User: The target is an AraC-type arabinose-binding/dimerisation domain-containing protein.

Target sequence: MKRYQKFIKKGVNESLSKVPFHRKAPIKRLSMLSKKLIPKSSTHIAVHFVNSKKKIPGYSVLHKHDHDEINLILSERGKITYEIQLEDEVYKVTSPSTVFIPKGVRHKARVISGKGIFVCIIDPSLPCIQ

Starting minibinder: SRILRKLKKALREVRRAKAAGKEFLRKKKLSEEDKEELKSSIKQLKNYEDYLEFVIKKLENGGKYNEKRIEEDFEIIEEELERLEKFMKKNS

Computed backbone of the complex, before any changes:
Amino acid sequence: MKRYQKFIKKGVNESLSKVPFHRKAPIKRLSMLSKKLIPKSSTHIAVHFVNSKKKIPGYSVLHKHDHDEINLILSERGKITYEIQLEDEVYKVTSPSTVFIPKGVRHKARVISGKGIFVCIIDPSLPCIQ
Amino acid sequence: SRILRKLKKALREVRRAKAAGKEFLRKKKLSEEDKEELKSSIKQLKNYEDYLEFVIKKLENGGKYNEKRIEEDFEIIEEELERLEKFMKKNS
């Protein structure tokens, strides 16, 4: 048996309705990394596959948590655009982009248009660089 | 204003639901899974309380907030309130 097989896992379909502060939306979501999948990891990674042919109503309420969050907004062909709210500020963010959300900052994201991928990364134990 | 009144009403409903949920957690015998679900709901209601207070304060200080975005947020909050109500009714 290969000794590293336990670190290689398939992503798991997990609806936005199961995410705190969110509701169901027509967005395919995979849980890609969590303590449930790989107990050794403190990092959480989820991926949204988005094709906004129709307007998607807002699916989250402004929220905050005690850990930094990184959002990657990506598209291989064309562009995908998100509305990113940080506290009382609203940003129109088009791929390719990264959004770093410091812990304690109220935030939410909403896809506006396009086709692409949204990656959410949460790691309360990310080491300080330097 | 009308939107400010709706926000304040929602805040009262969220506070009432949070209190009811905490009381339910203390008094009822629940499975560990149901306890965790109820604790998660209470935490969500705390966040909604904080959010509503933030928006109310912004509007009272003369700030602007997108009304359509507020209505979408109300829908999400109402869905959670209904979910909690059904949860408590089922387990009473």

Advisor: Every structure and binding outcome here is predicted from a modeled interface, not measured.

User: Would Tyr65Ser hurt how this binder sticks to the target?

Advisor: No, likely no real effect. Neither side chain makes steady target contact from this binder loop, so the starting design remains the incumbent.

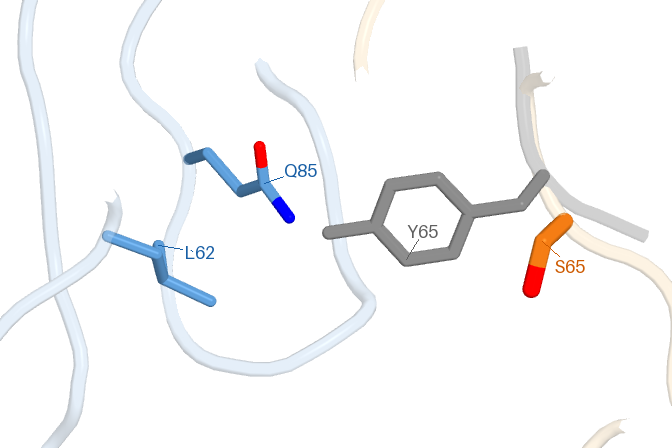
Tyr65Ser, with the old side chain gray, the new one orange, and target Leu62 and Gln85 blue. The close-ups each come from a single predicted structure, whose polar contacts are dashed; the text goes by what most predictions agree on, which may be fewer bonds.

User: How would binding shift if the binder took on Asn47His+Ile76Trp?

Advisor: It would likely weaken sharply. On binder helix 2, Asn47 lies against target Phe21 and His63 and hydrogen-bonds to the Leu62 backbone. On helix 3, Ile76 nestles among target Arg23, Tyr59, Ser60 and Val61. The variant cannot be placed reliably; tryptophan may be too bulky, but either mutation could be responsible.

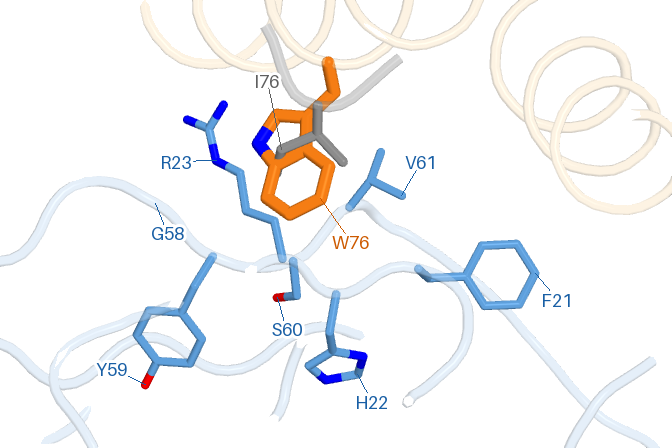
Ile76Trp, with target residues including Arg23, Tyr59, Ser60 and Val61.

User: So if I introduce Tyr48Arg, does binding go down?

Advisor: Yes, it's predicted to drop. Tyr48, on helix 2, rests against target Val61, and with arginine no convincing binding arrangement emerges. A charged group probably suits that nonpolar surface poorly.

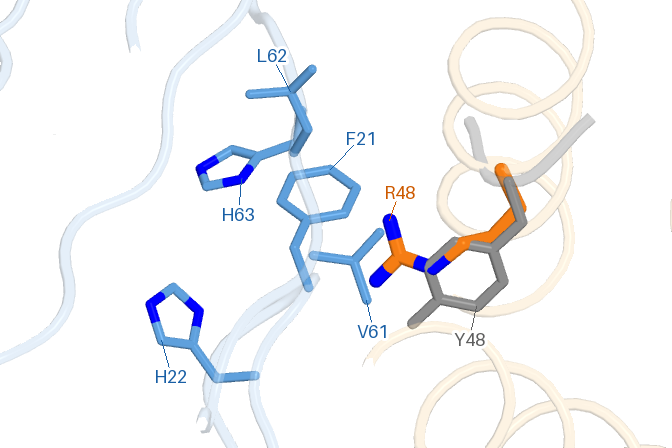
Tyr48Arg, with target residues including Phe21, Val61 and Leu62.

User: Would Tyr48Trp hurt binding?

Advisor: Yes, it's predicted to hurt. Tryptophan is still aromatic, yet the binder's placement again becomes uncertain. The contact with target Val61 may depend on tyrosine's size and shape.

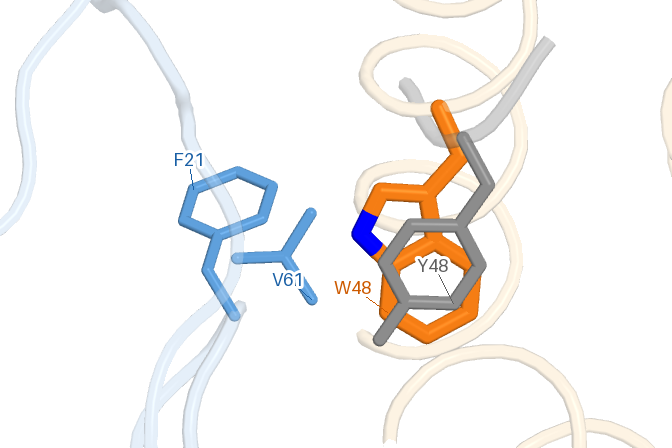
Tyr48Trp, with target Phe21 and Val61.

User: How would binding shift with Phe54Gln+Asp73Tyr?

Advisor: It would probably weaken greatly. Phe54, on helix 2, leans on target Arg106, while Asp73, on helix 3, forms a salt bridge with target Lys108. Changing both leaves no dependable model of the complex, and their effects cannot be separated.

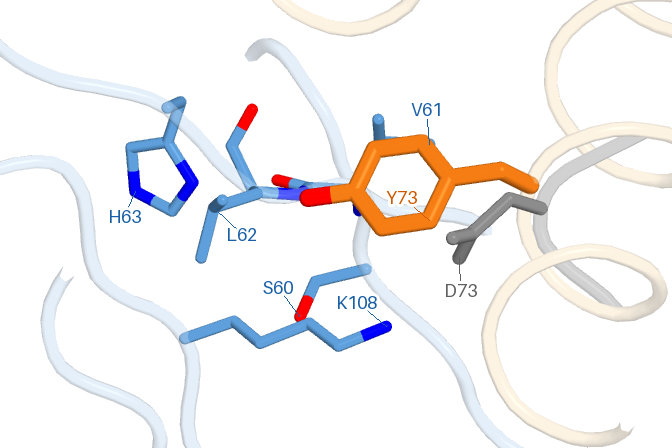
Asp73Tyr, laid onto the earlier design's pose, with target residues including Val61 and Lys108.

User: If I introduce Asp73Ser, does binding go down?

Advisor: No, it's predicted to go up, making this variant the incumbent. Ser73 trades the bridge to target Lys108 for contact with target Val61, where a small, neutral side chain may fit more comfortably. Elsewhere, binder Asp50 gains salt bridges to target Lys64 and Arg106, which may contribute, while binder Glu72 loses its bridge to target Arg110.

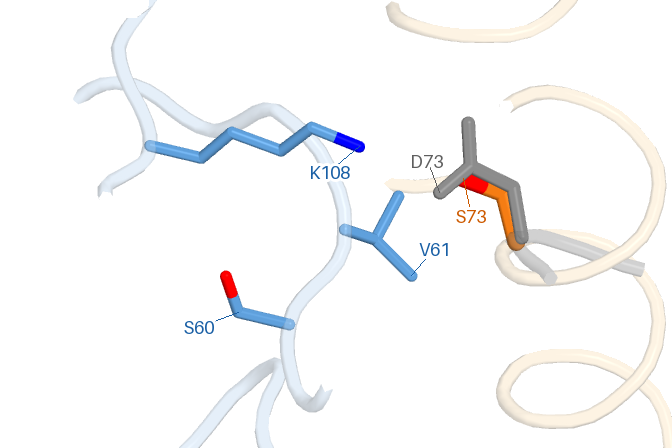
Asp73Ser, with target Ser60, Val61 and Lys108.

User: Would Asn47Gln hurt the binder's hold?

Advisor: Yes, it's predicted to hurt badly. In the incumbent, Asn47 touches target Phe21 and His63 and hydrogen-bonds to the backbone of Leu62 and Lys64. Glutamine keeps Phe21 and the Lys64 bond, and also rests against Lys64, but loses His63 and the Leu62 bond. Its extra carbon probably puts the amide out of register with the target backbone.

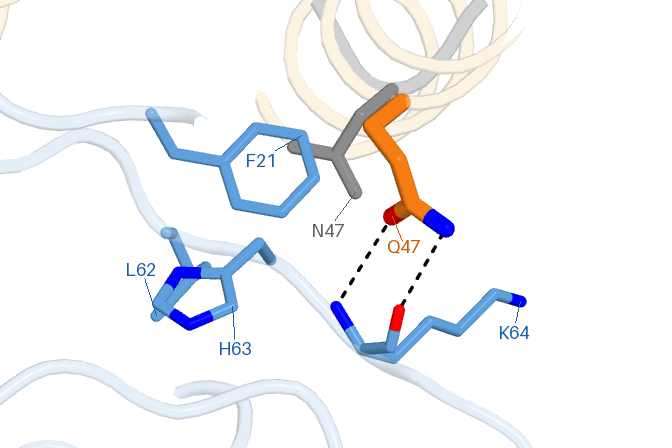
Asn47Gln, with target Phe21, Leu62, His63 and Lys64.

User: How would binding respond to Glu80Phe?

Advisor: It would probably strengthen, so Glu80Phe joins Asp73Ser in the incumbent. Neither residue at this helix 3 position steadily touches the target, and binder Tyr65 loses a hydrogen bond it had been making to target Gln85. The contacts don't explain the gain.

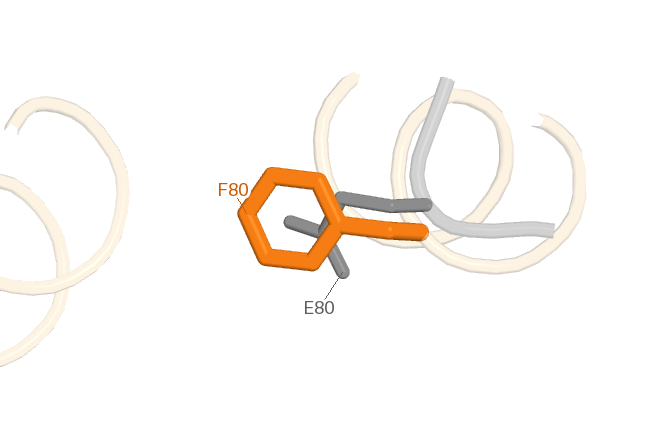
Glu80Phe, with no target residue close enough to draw.

User: So if I add Arg69Leu, does binding fall?

Advisor: Yes, a steep fall is predicted. Arg69, on helix 3, forms a salt bridge with target Glu83, though it also sits near the like-charged target Arg110. With leucine, the binder finds no clear placement. A hydrophobic side chain may be a poor match for this charged patch.

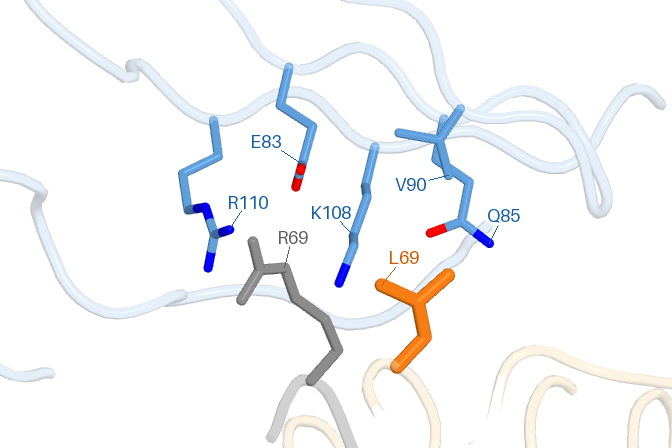
Arg69Leu, with target residues including Glu83, Lys108 and Arg110.

User: Would Lys58Leu hurt how the binder sticks?

Advisor: Yes, it's expected to hurt a lot. Lys58, on helix 2, only grazes target Asp88; leucine settles against it but offers no complementary charge, a plausible cost. Binder Tyr48 also loses contact with target Phe21, and binder Arg69 nears the positive target Lys108. Binder Tyr65 now touches target Gln85 and binder Lys68 escapes target Lys55, apparently without compensating.

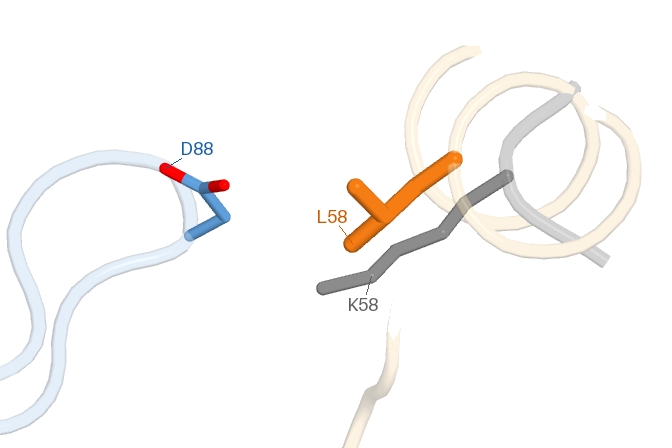
Lys58Leu, with target Asp88.

User: How would binding shift with Lys58Arg+Glu75Gln?

Advisor: It would likely weaken severely. Arginine preserves the positive charge near target Asp88, while glutamine removes the charge that Glu75, on helix 3, pairs with target Arg23. The modeled complex is unreliable, and neither mutation can be blamed alone.

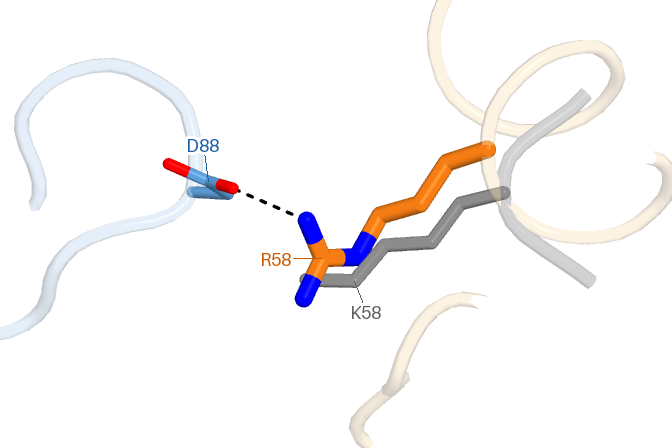
Lys58Arg, with target Asp88.

User: If I introduce Phe54Tyr, does binding go down?

Advisor: Yes, it's predicted to drop sharply. The incumbent's Phe54 fits among target Leu62, Glu87, Asp88 and Arg106, and tyrosine retains only Arg106. Binder Asn47 loses its hold on target His63 and Lys64, and binder Asp50 its bridge to Lys64. The added hydroxyl may displace the helix, outweighing gains such as a bridge from binder Lys58 to target Asp88.

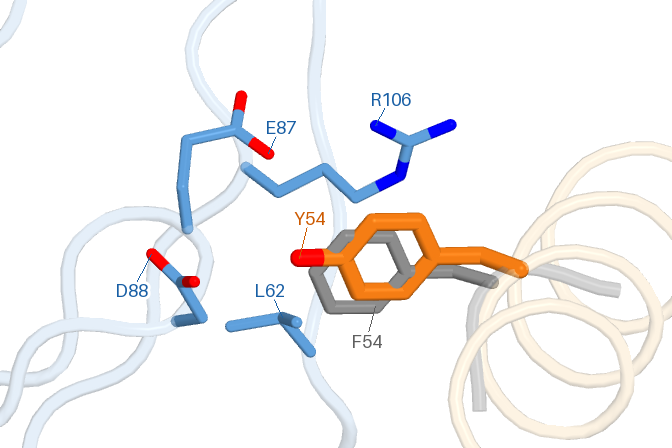
Phe54Tyr, with target Leu62, Glu87, Asp88 and Arg106.

User: Would Ser73Phe hurt binding?

Advisor: Yes, the predicted damage is large. Serine sits against target Val61, and phenylalanine leaves the binding arrangement uncertain. There is probably too little room for a ring, which would also fit the earlier variant containing Asp73Tyr.

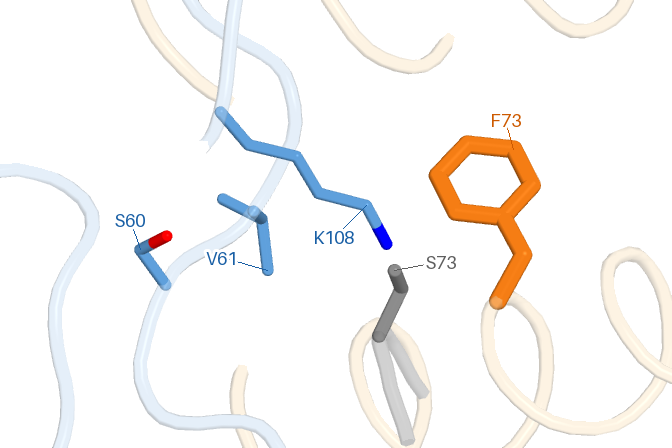
Ser73Phe, with target Ser60, Val61 and Lys108.

User: How would binding change if the binder took on Tyr48Met+Tyr51Phe?

Advisor: It would probably become much weaker. Tyr48 covers target Phe21 and Val61, and its helix 2 neighbor Tyr51 covers target Val61 and Leu62. The variant has no trustworthy placement; losing the ring at 48, the hydroxyl at 51, or both could be the cause.

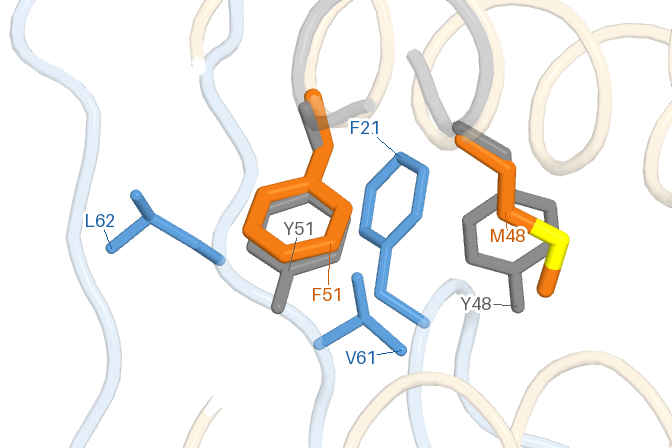
Tyr48Met+Tyr51Phe, with target Phe21, Val61 and Leu62.

User: So with Glu75Tyr, does binding go down?

Advisor: Yes, it's predicted to drop a long way. Tyrosine still touches target Arg23 but cannot form glutamate's salt bridge. That charge pairing seems important, since the variant suffers even though binder Lys58 gains a bridge to target Asp88.

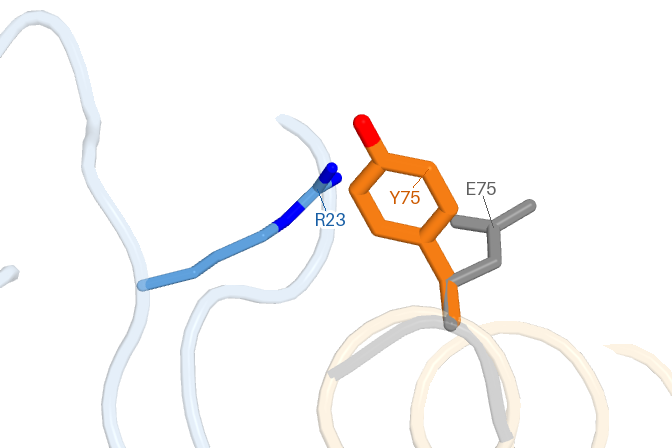
Glu75Tyr, with target Arg23.

User: Would Lys68Glu+Arg69Ser hurt the binder's hold?

Advisor: No, it's predicted to help, and this variant becomes the incumbent. On helix 3, Glu68 turns a like-charge encounter with target Lys55 into a salt bridge. Ser69 gives up the bridge to target Glu83, but removes a positive charge near target Arg110 and hydrogen-bonds to target Lys108. Binder Lys58 also bridges to target Asp88, and binder Tyr65 regains its bond to target Gln85. Better charge matching is a likely reason, though neither mutation can be credited alone.

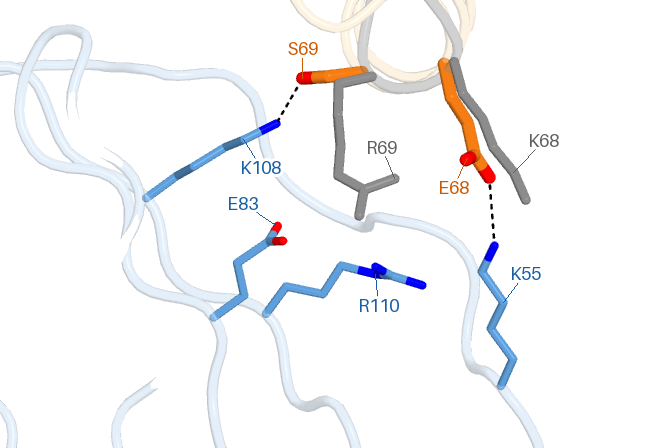
Lys68Glu+Arg69Ser, with target Lys55, Glu83, Lys108 and Arg110.

User: How would binding shift with Ile76Val?

Advisor: It would likely weaken greatly. Ile76 contacts target Arg23, Tyr59, Ser60 and Val61, and with valine, just a carbon smaller, the binder cannot be positioned confidently. This site seems to need isoleucine's reach and shape.

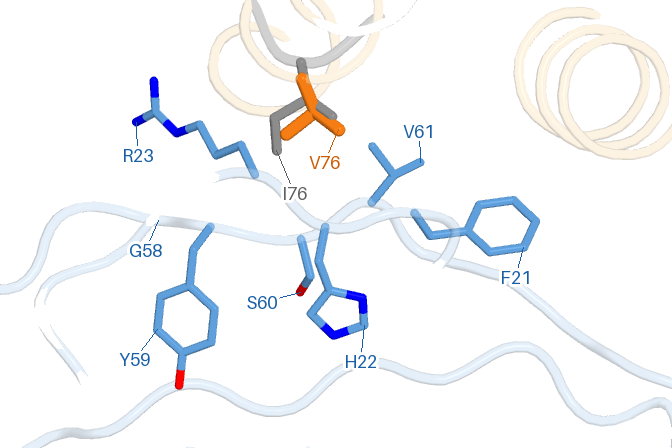
Ile76Val, with target residues including Arg23, Tyr59, Ser60 and Val61.

User: Which design is best overall?

Advisor: The one carrying Lys68Glu+Arg69Ser+Asp73Ser+Glu80Phe. It is predicted to bind far better than the start, with a confidently modeled interface.

Final sequence: SRILRKLKKALREVRRAKAAGKEFLRKKKLSEEDKEELKSSIKQLKNYEDYLEFVIKKLENGGKYNEESIEESFEIIEEFLERLEKFMKKNS

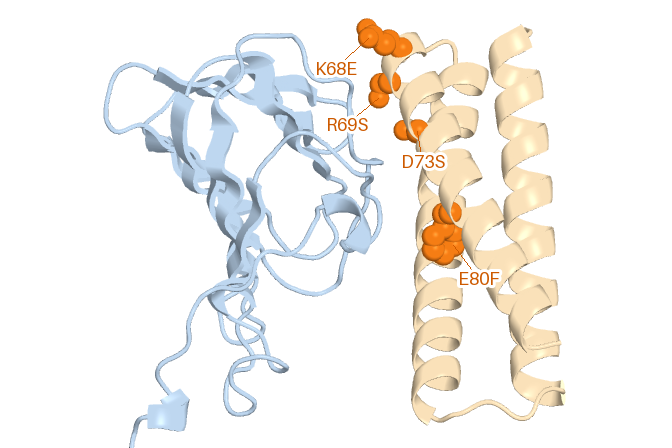
The final complex, with the target pale blue, the binder pale orange and the side chains that differ from the start as orange spheres.

User: What does this target want from a binder?

Advisor: The predictions favor a closely fitted core over the target's loops, around Phe21, Val61 and Leu62. On the binder, that means tyrosines at 48 and 51, phenylalanine at 54, isoleucine at 76, and Asn47's short amide to reach the target backbone. Position 73 does best with a small serine.

Around that core, they favor complementary charges: binder Asp50 with target Lys64 and Arg106, binder Lys58 with target Asp88, binder Glu68 with target Lys55, and binder Glu75 with target Arg23. A polar serine at binder position 69 works alongside Glu68, and Phe80 is favored for reasons the contacts don't reveal.

They argue against rings at binder position 73, leucine at 58 or 69, losing the charge at 75, and arginine or tryptophan at 48. Even conservative core mutations, such as Asn47Gln, Phe54Tyr and Ile76Val, carry large predicted costs.